Editing a nanobody against a Micromonosporaceae helix-turn-helix protein

The surface this nanobody covers is a short, largely acidic stretch of helix, together with the loop and helix end just before it. It belongs to a helix-turn-helix domain-containing protein from Micromonosporaceae.

Target sequence: MASPEQRGHDFAQLLRAGRKAKGWTQEDVIEEAGLSRSTYLRWEAGRVERPDPEQVRAVCRVLTIDPREAAVALGYLTREEIGLGPEPPRMFDATVEEVVQILQDPAVSEIEKREWVQYLKFRTGRPTESGRRRRAG

Starting nanobody (VHH): DVQLVESGGGVVQPGGSLRLSCVASGYISDIHLMGWYRQAPGKEREKVAHIFRNGDINYADSAKGRFTISRDESKNTVYLQMNSLRPEDTAAYYCRARDQYTSVSYWGQGTLVTVSS

The two are predicted to dock like this:
Amino acid sequence: MASPEQRGHDFAQLLRAGRKAKGWTQEDVIEEAGLSRSTYLRWEAGRVERPDPEQVRAVCRVLTIDPREAAVALGYLTREEIGLGPEPPRMFDATVEEVVQILQDPAVSEIEKREWVQYLKFRTGRPTESGRRRRAG
Amino acid sequence: DVQLVESGGGVVQPGGSLRLSCVASGYISDIHLMGWYRQAPGKEREKVAHIFRNGDINYADSAKGRFTISRDESKNTVYLQMNSLRPEDTAAYYCRARDQYTSVSYWGQGTLVTVSS
């Protein structure tokens, strides 16, 4: 059973993926769903505490999110209870999926892919192979 | 800085139709949302319709089925086709544009729609 923090994370990922799929900003979702700014920003940050069901339905409506997926992400139901089937493998948000697709593109050289990984390690404070550090805007 | 100029307002009988136009100019390359709002005397301004650069459209419940928002990108113009007009649709109608990076909204000066017999 997922912890409250994991359920908040799962719901945040669902929101972010839906928003990115539409090419919307957070402000677009706030306005279209009628949510307070603080509420939506907390939700996308994974800090969901007893969310108002009407607000959850509103955000699902505007983001074209299956409300059954939201109920599962929030820990109210299991996927088996609502007939969604098993969770697909490698479920990442849209940003992570895009990075994976770029890294799997055979037109991108392995040298370039390695450099991109080193850049990510640098940005996140992880050790790099070259020791070279660079902050890009 | 973005400038919006509305036109097409006027006086019409109940059941009639009007088409509002909003021409956008200035630094519009970052505008991703345009829409129409209205404000009746003594009431707060309310959304009528939004149209996004990606083609998504959202209507207020009061507008669904009667109003249609559309865009002509070649003319930088957004339209609101209003059909089956009712006296409660009487309001000043305002065009809005929002920059996707700054979230700043720009507003036109409004066009008046009066529905009365």

All structures and binding outcomes here are computed, not measured. Numbering runs sequentially along each chain and follows no antibody scheme.

In the starting model, binder Arg96 forms a salt bridge with target Glu31, and its CDR3 neighbour Arg98 bridges target Asp28 and Glu31. Binder His32 hydrogen-bonds to that same Asp28, while binder Lys47, His50 and Asn58 surround target Glu32. In CDR2, Phe52 lies against target Trp24, Asp28 and Glu32, and Asn54 and Asp56 reach target Lys22.

1. Once F52T and D56T are introduced, the predicted interaction with the target weakens sharply. Threonine has neither the broad ring that binder Phe52 lays against target Trp24 nor the charge that binder Asp56 offers target Lys22. Either loss could matter, and the mutant has no reliable pose to inspect. The starting design stays.

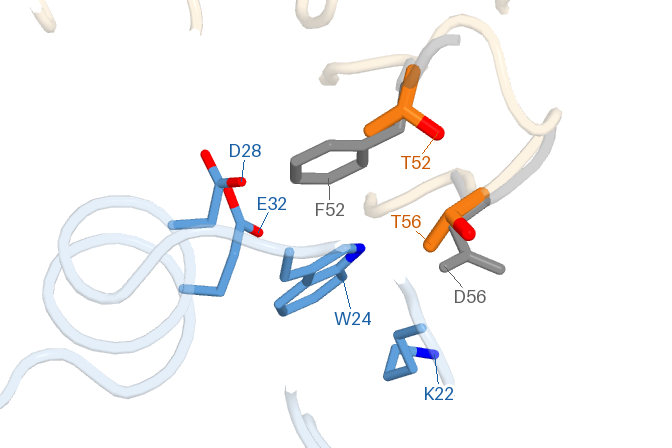
F52T and D56T laid onto the earlier pose, with old side chains gray, new ones orange, and target Lys22, Trp24, Asp28 and Glu32 blue. Throughout, dashed lines are the polar contacts of just the one model drawn; the text goes by what most predictions agree on, which may be fewer bonds.

2. With D56W and R98Y on the binder, predicted affinity falls far below that of the best design so far. Bulky neutral rings replace the salt-bridge partners of target Lys22, Asp28 and Glu31. Lost charge pairing is a plausible cause, though the mutant cannot be placed with confidence. Neither edit is kept.

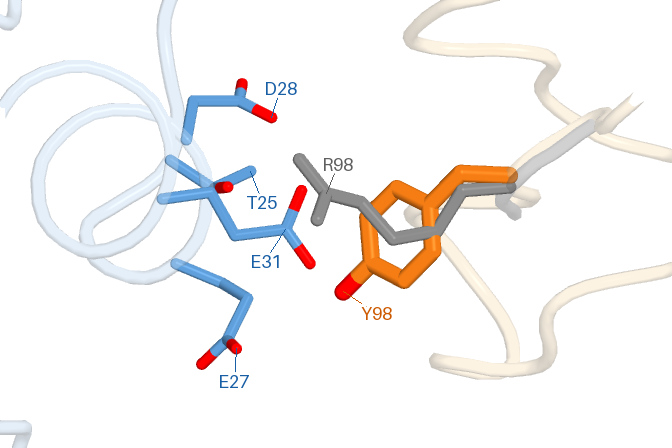
R98Y laid onto the earlier pose, beside target Thr25, Glu27, Asp28 and Glu31.

3. Bottom line on N54G and R98K: improved predicted binding. Lysine keeps both of arginine's salt bridges, to target Asp28 and Glu31, while glycine gives up a hydrogen bond to the backbone of target Lys22. Binder Asp56 now rests against that lysine but loses its hydrogen bond to target Trp24, and binder Lys47 loses its bridge to target Glu32. These contacts do not readily explain the gain; perhaps glycine eases the CDR2 turn. Both edits carry forward.

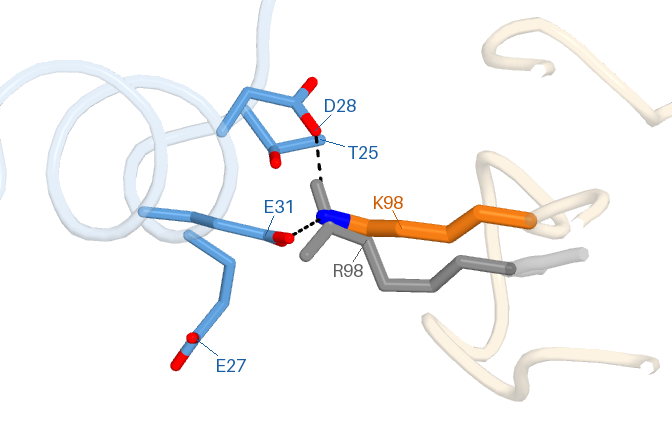
R98K beside target Thr25, Glu27, Asp28 and Glu31.

4. A note on D30S and Y101A: together they improve predicted affinity. Neither binder position, in CDR1 and CDR3 respectively, holds a lasting contact with the target before or after. Removing a negative charge may help against an acidic surface, and trimming a ring may alter the loop, but both ideas are guesses. The pair is kept.

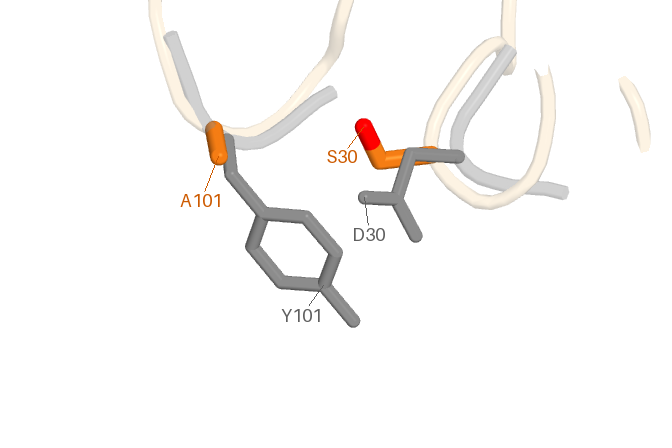
D30S and Y101A, with no target residue near enough to draw.

5. With the best design so far as the baseline, N58S and Q100R raise computed affinity. In CDR2, serine preserves asparagine's hydrogen bond to target Glu32. In CDR3, arginine keeps the hydrogen bond that glutamine makes to the backbone of target Gly23 and also leans against target Thr25. The salt bridge from binder Lys47 to target Glu32 returns. Added packing and positive charge may both contribute, and the two edits carry forward together.

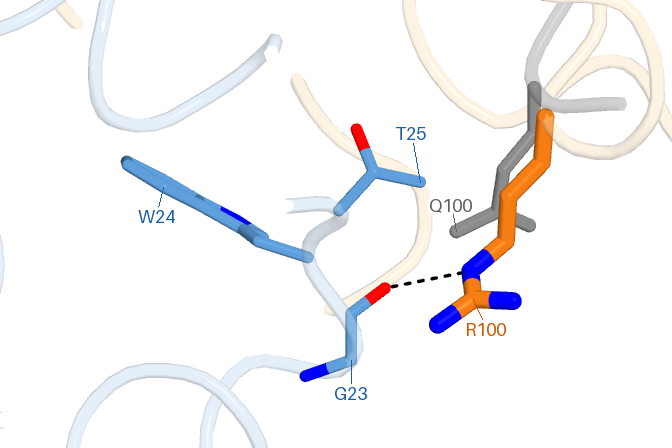
Q100R beside target Gly23, Trp24 and Thr25.

6. S58D with R96D is a large loss for predicted binding. Binder Ser58 and Arg96 engage target Glu32 and Glu31, so each edit would set a carboxylate opposite another carboxylate. Repulsion is a likely reason that no dependable pose emerges. Both edits are dropped.

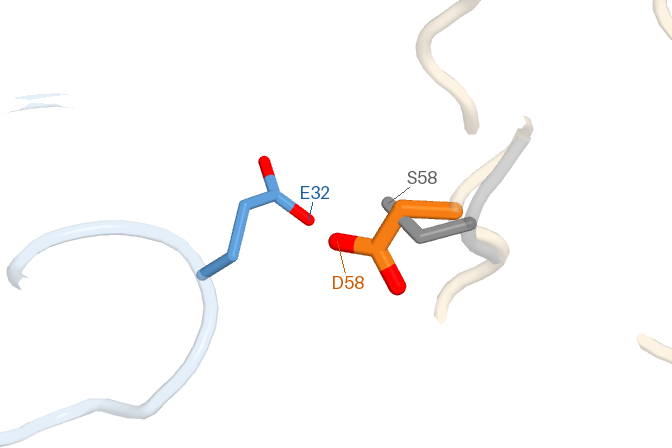
S58D laid onto the earlier pose, beside target Glu32.

7. Once F52L and S58V are in place, the modelled interaction weakens greatly, and the binder's placement becomes uncertain. Leucine is hydrophobic but lacks the flat face that Phe52 presents to target Trp24, Asp28 and Glu32. Valine has no hydroxyl to continue serine's hydrogen bond to Glu32. Either could be responsible, and neither is kept.

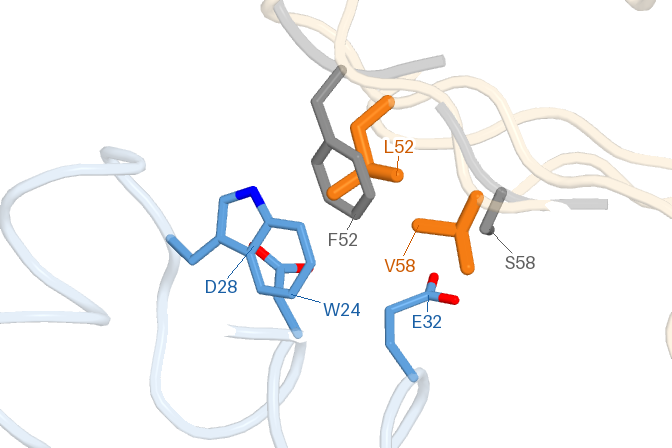
F52L and S58V beside target Trp24, Asp28 and Glu32.

8. Put H32P and S103R on the binder, and expected affinity drops far below the best design so far. In CDR1, His32 both touches and hydrogen-bonds to target Asp28; proline cannot supply that bond and may distort the loop. Binder Ser103, in CDR3, only grazes target Glu27, but without a trustworthy pose the much larger arginine cannot be cleared of blame. The pair is discarded.

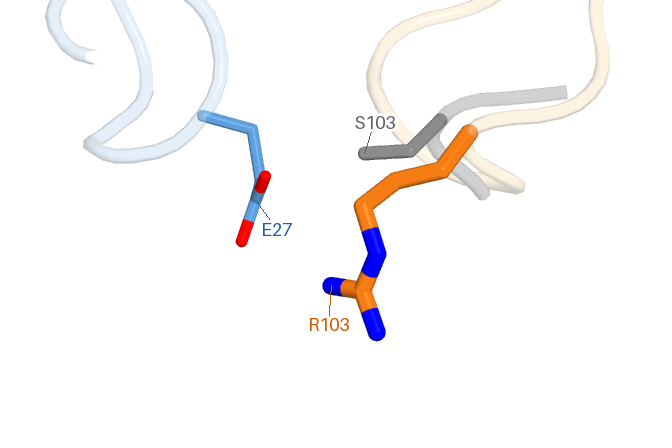
S103R laid onto the earlier pose, beside target Glu27.

9. The bottom line on S58H and K98S is much poorer predicted binding. A short, neutral serine cannot replace lysine's salt bridges to target Asp28 and Glu31, and histidine may crowd the spot beside target Glu32. The model settles on no convincing arrangement, and neither edit stays.

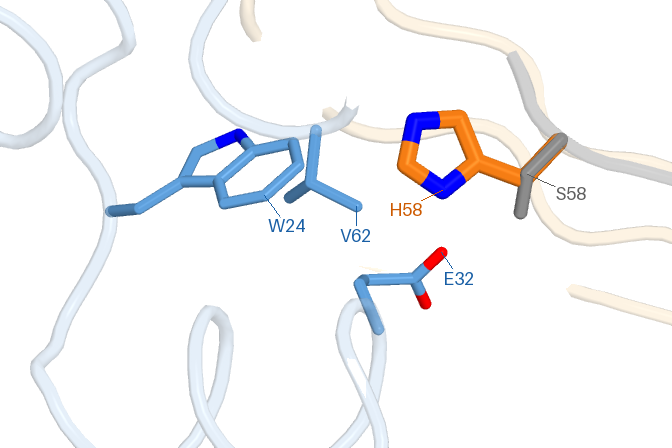
S58H laid onto the earlier pose, with target Trp24, Glu32 and Val62.

10. As for H50R and S103Y, they weaken predicted affinity by a wide margin. Locally they look attractive: in CDR2, arginine trades histidine's hydrogen bond to target Glu32 for salt bridges to Glu31 and Glu32, and tyrosine rests on target Thr25 where serine only brushed Glu27. Elsewhere, however, binder Tyr37 and Lys98 lose their hydrogen bond and salt bridge to target Glu31, and binder Asp56 stops packing against target Lys22. The new arginine may be displacing better-placed partners. Both edits are rejected.

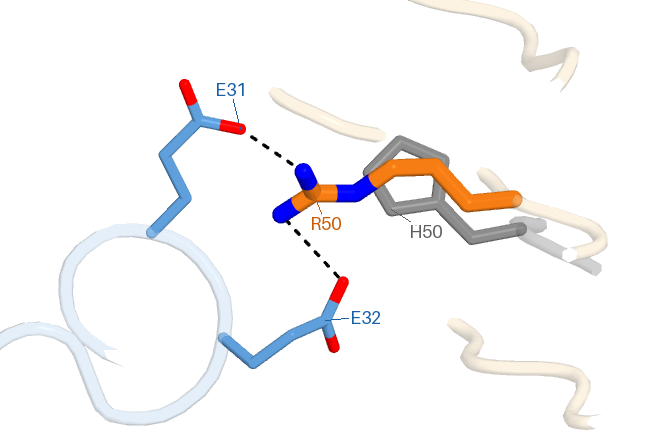
H50R beside target Glu31 and Glu32.

11. Relative to the best design so far, K98R and R100Q lower modelled affinity. Both restore starting residues, and both keep their position's contacts: target Asp28 and Glu31 for the first, Gly23 and Thr25 for the second. Binder His32 does lose its packing against target Asp28. That or the reduced positive charge could account for the decline, so Lys98 and Arg100 remain.

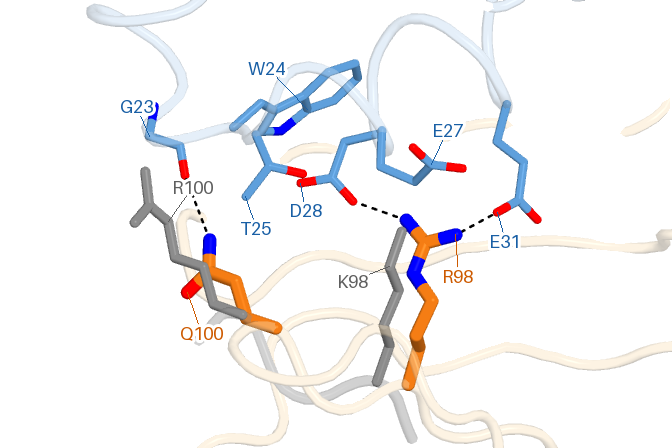
K98R and R100Q with target Gly23, Thr25, Asp28, Glu31 and their neighbours.

12. K98L with R100S is a heavy loss for computed binding and leaves no clear pose. Leucine would put hydrocarbon where target Asp28 and Glu31 have a positive partner, and serine is probably too short to follow arginine to target Gly23 and Thr25. The best design so far is unchanged.

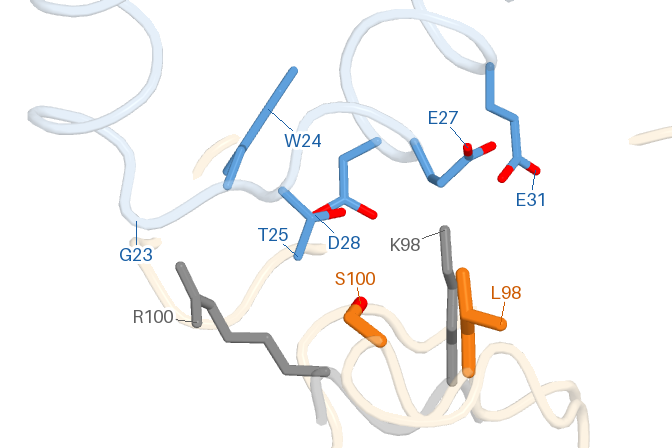
K98L and R100S laid onto the earlier pose, with target residues including Gly23, Thr25, Asp28 and Glu31.

13. Once D56E and R100H are introduced, the predicted interaction weakens. Glutamate keeps the salt bridge to target Lys22 and the contact with Trp24 but no longer packs against the lysine. Histidine keeps the hydrogen bond to target Gly23 but loses touch with Thr25. Since the polar links survive, looser packing or reduced positive charge may be the cost. Neither edit is retained.

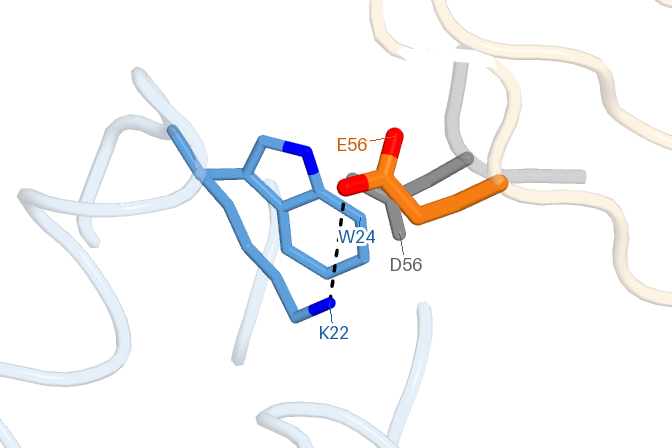
D56E beside target Lys22 and Trp24.

14. With K98D and S103T on the binder, computed affinity decreases steeply, and no reliable complex is found. Aspartate reverses the charge facing target Asp28 and Glu31, probably turning attraction into repulsion. Threonine is a milder change at the fringe, near target Glu27, though its effect is not isolated. Both are set aside.

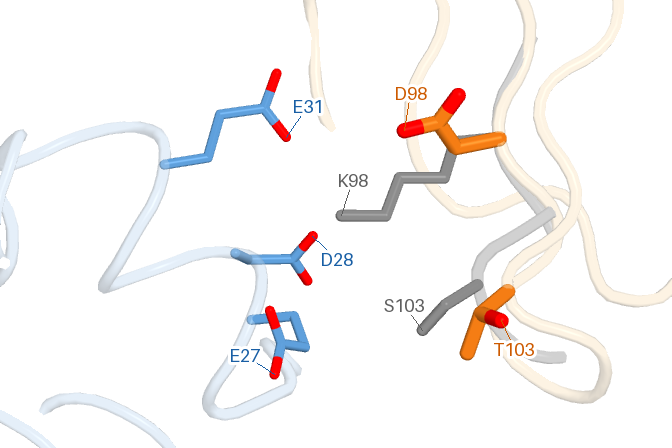
K98D and S103T laid onto the earlier pose, beside target Glu27, Asp28 and Glu31.

15. Bottom line on R96E and K98H: far poorer predicted binding. Glutamate would face its like charge at target Glu31, and histidine, mostly neutral at physiological pH, is an unlikely substitute for lysine between target Asp28 and Glu31. The mutant's position on the target is unresolved, and the edits are dropped.

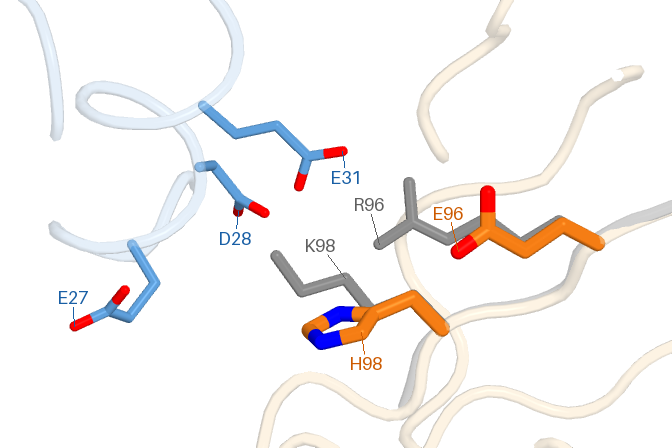
R96E and K98H laid onto the earlier pose, beside target Glu27, Asp28 and Glu31.

16. A note on K98Y and R100K: they greatly weaken expected affinity, with no credible pose. Tyrosine cannot form the salt bridges to target Asp28 and Glu31. Lysine preserves the charge at binder position 100 but may not reproduce arginine's fit along target Gly23 and Thr25. Neither edit carries forward.

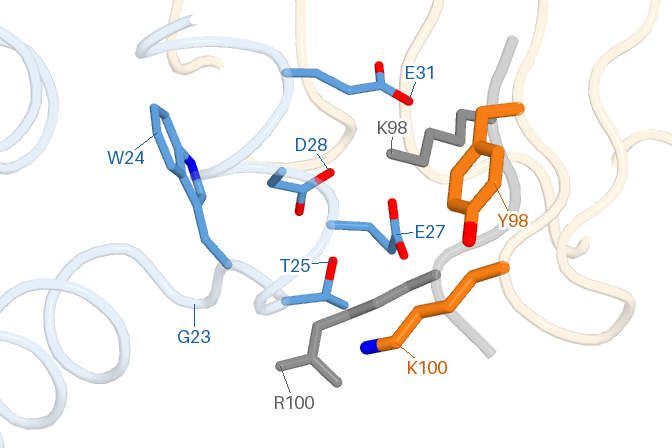
K98Y and R100K with target residues including Gly23, Thr25, Asp28 and Glu31.

The best design overall is mutant 5, which carries D30S, N54G, N58S, R98K, Q100R and Y101A. It is predicted to bind far better than the start, and its interface is modelled with moderate confidence.

Final sequence: DVQLVESGGGVVQPGGSLRLSCVASGYISSIHLMGWYRQAPGKEREKVAHIFRGGDISYADSAKGRFTISRDESKNTVYLQMNSLRPEDTAAYYCRAKDRATSVSYWGQGTLVTVSS

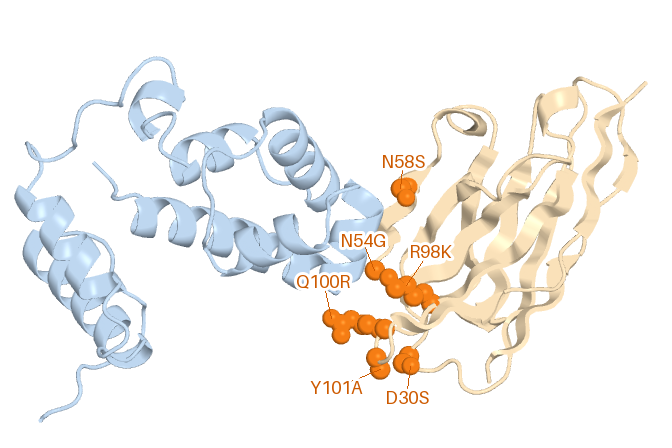
The whole final complex, with the target pale blue, the binder pale orange and side chains that differ from the start as orange spheres.

What does this target want from a binder? The edits all come in pairs, so preferences at single positions are inferences. Above all, the predictions favor positive charges and hydrogen-bond donors facing target Asp28, Glu31 and Glu32. Binder Lys47, Arg96 and Lys98 supply the salt bridges, supported by hydrogen bonds from His32, Tyr37, His50 and a small polar Ser58. Toward the target's loop, they favor an aromatic Phe52 against target Trp24, a short acidic Asp56 at target Lys22, and a long Arg100 along target Gly23 and Thr25. Small residues are accommodated at binder positions 30, 54 and 101, which make no stable contact.

The predictions disfavor acids opposite the target's acids, and every mutant without lysine or arginine at binder position 98 fares much worse. Mutants that lose the ring at binder position 52 or put proline at 32 also do badly. Positive charge seems to need careful placement too: the mutant with Arg50 gains salt bridges, loses established contacts and is predicted to bind far more weakly.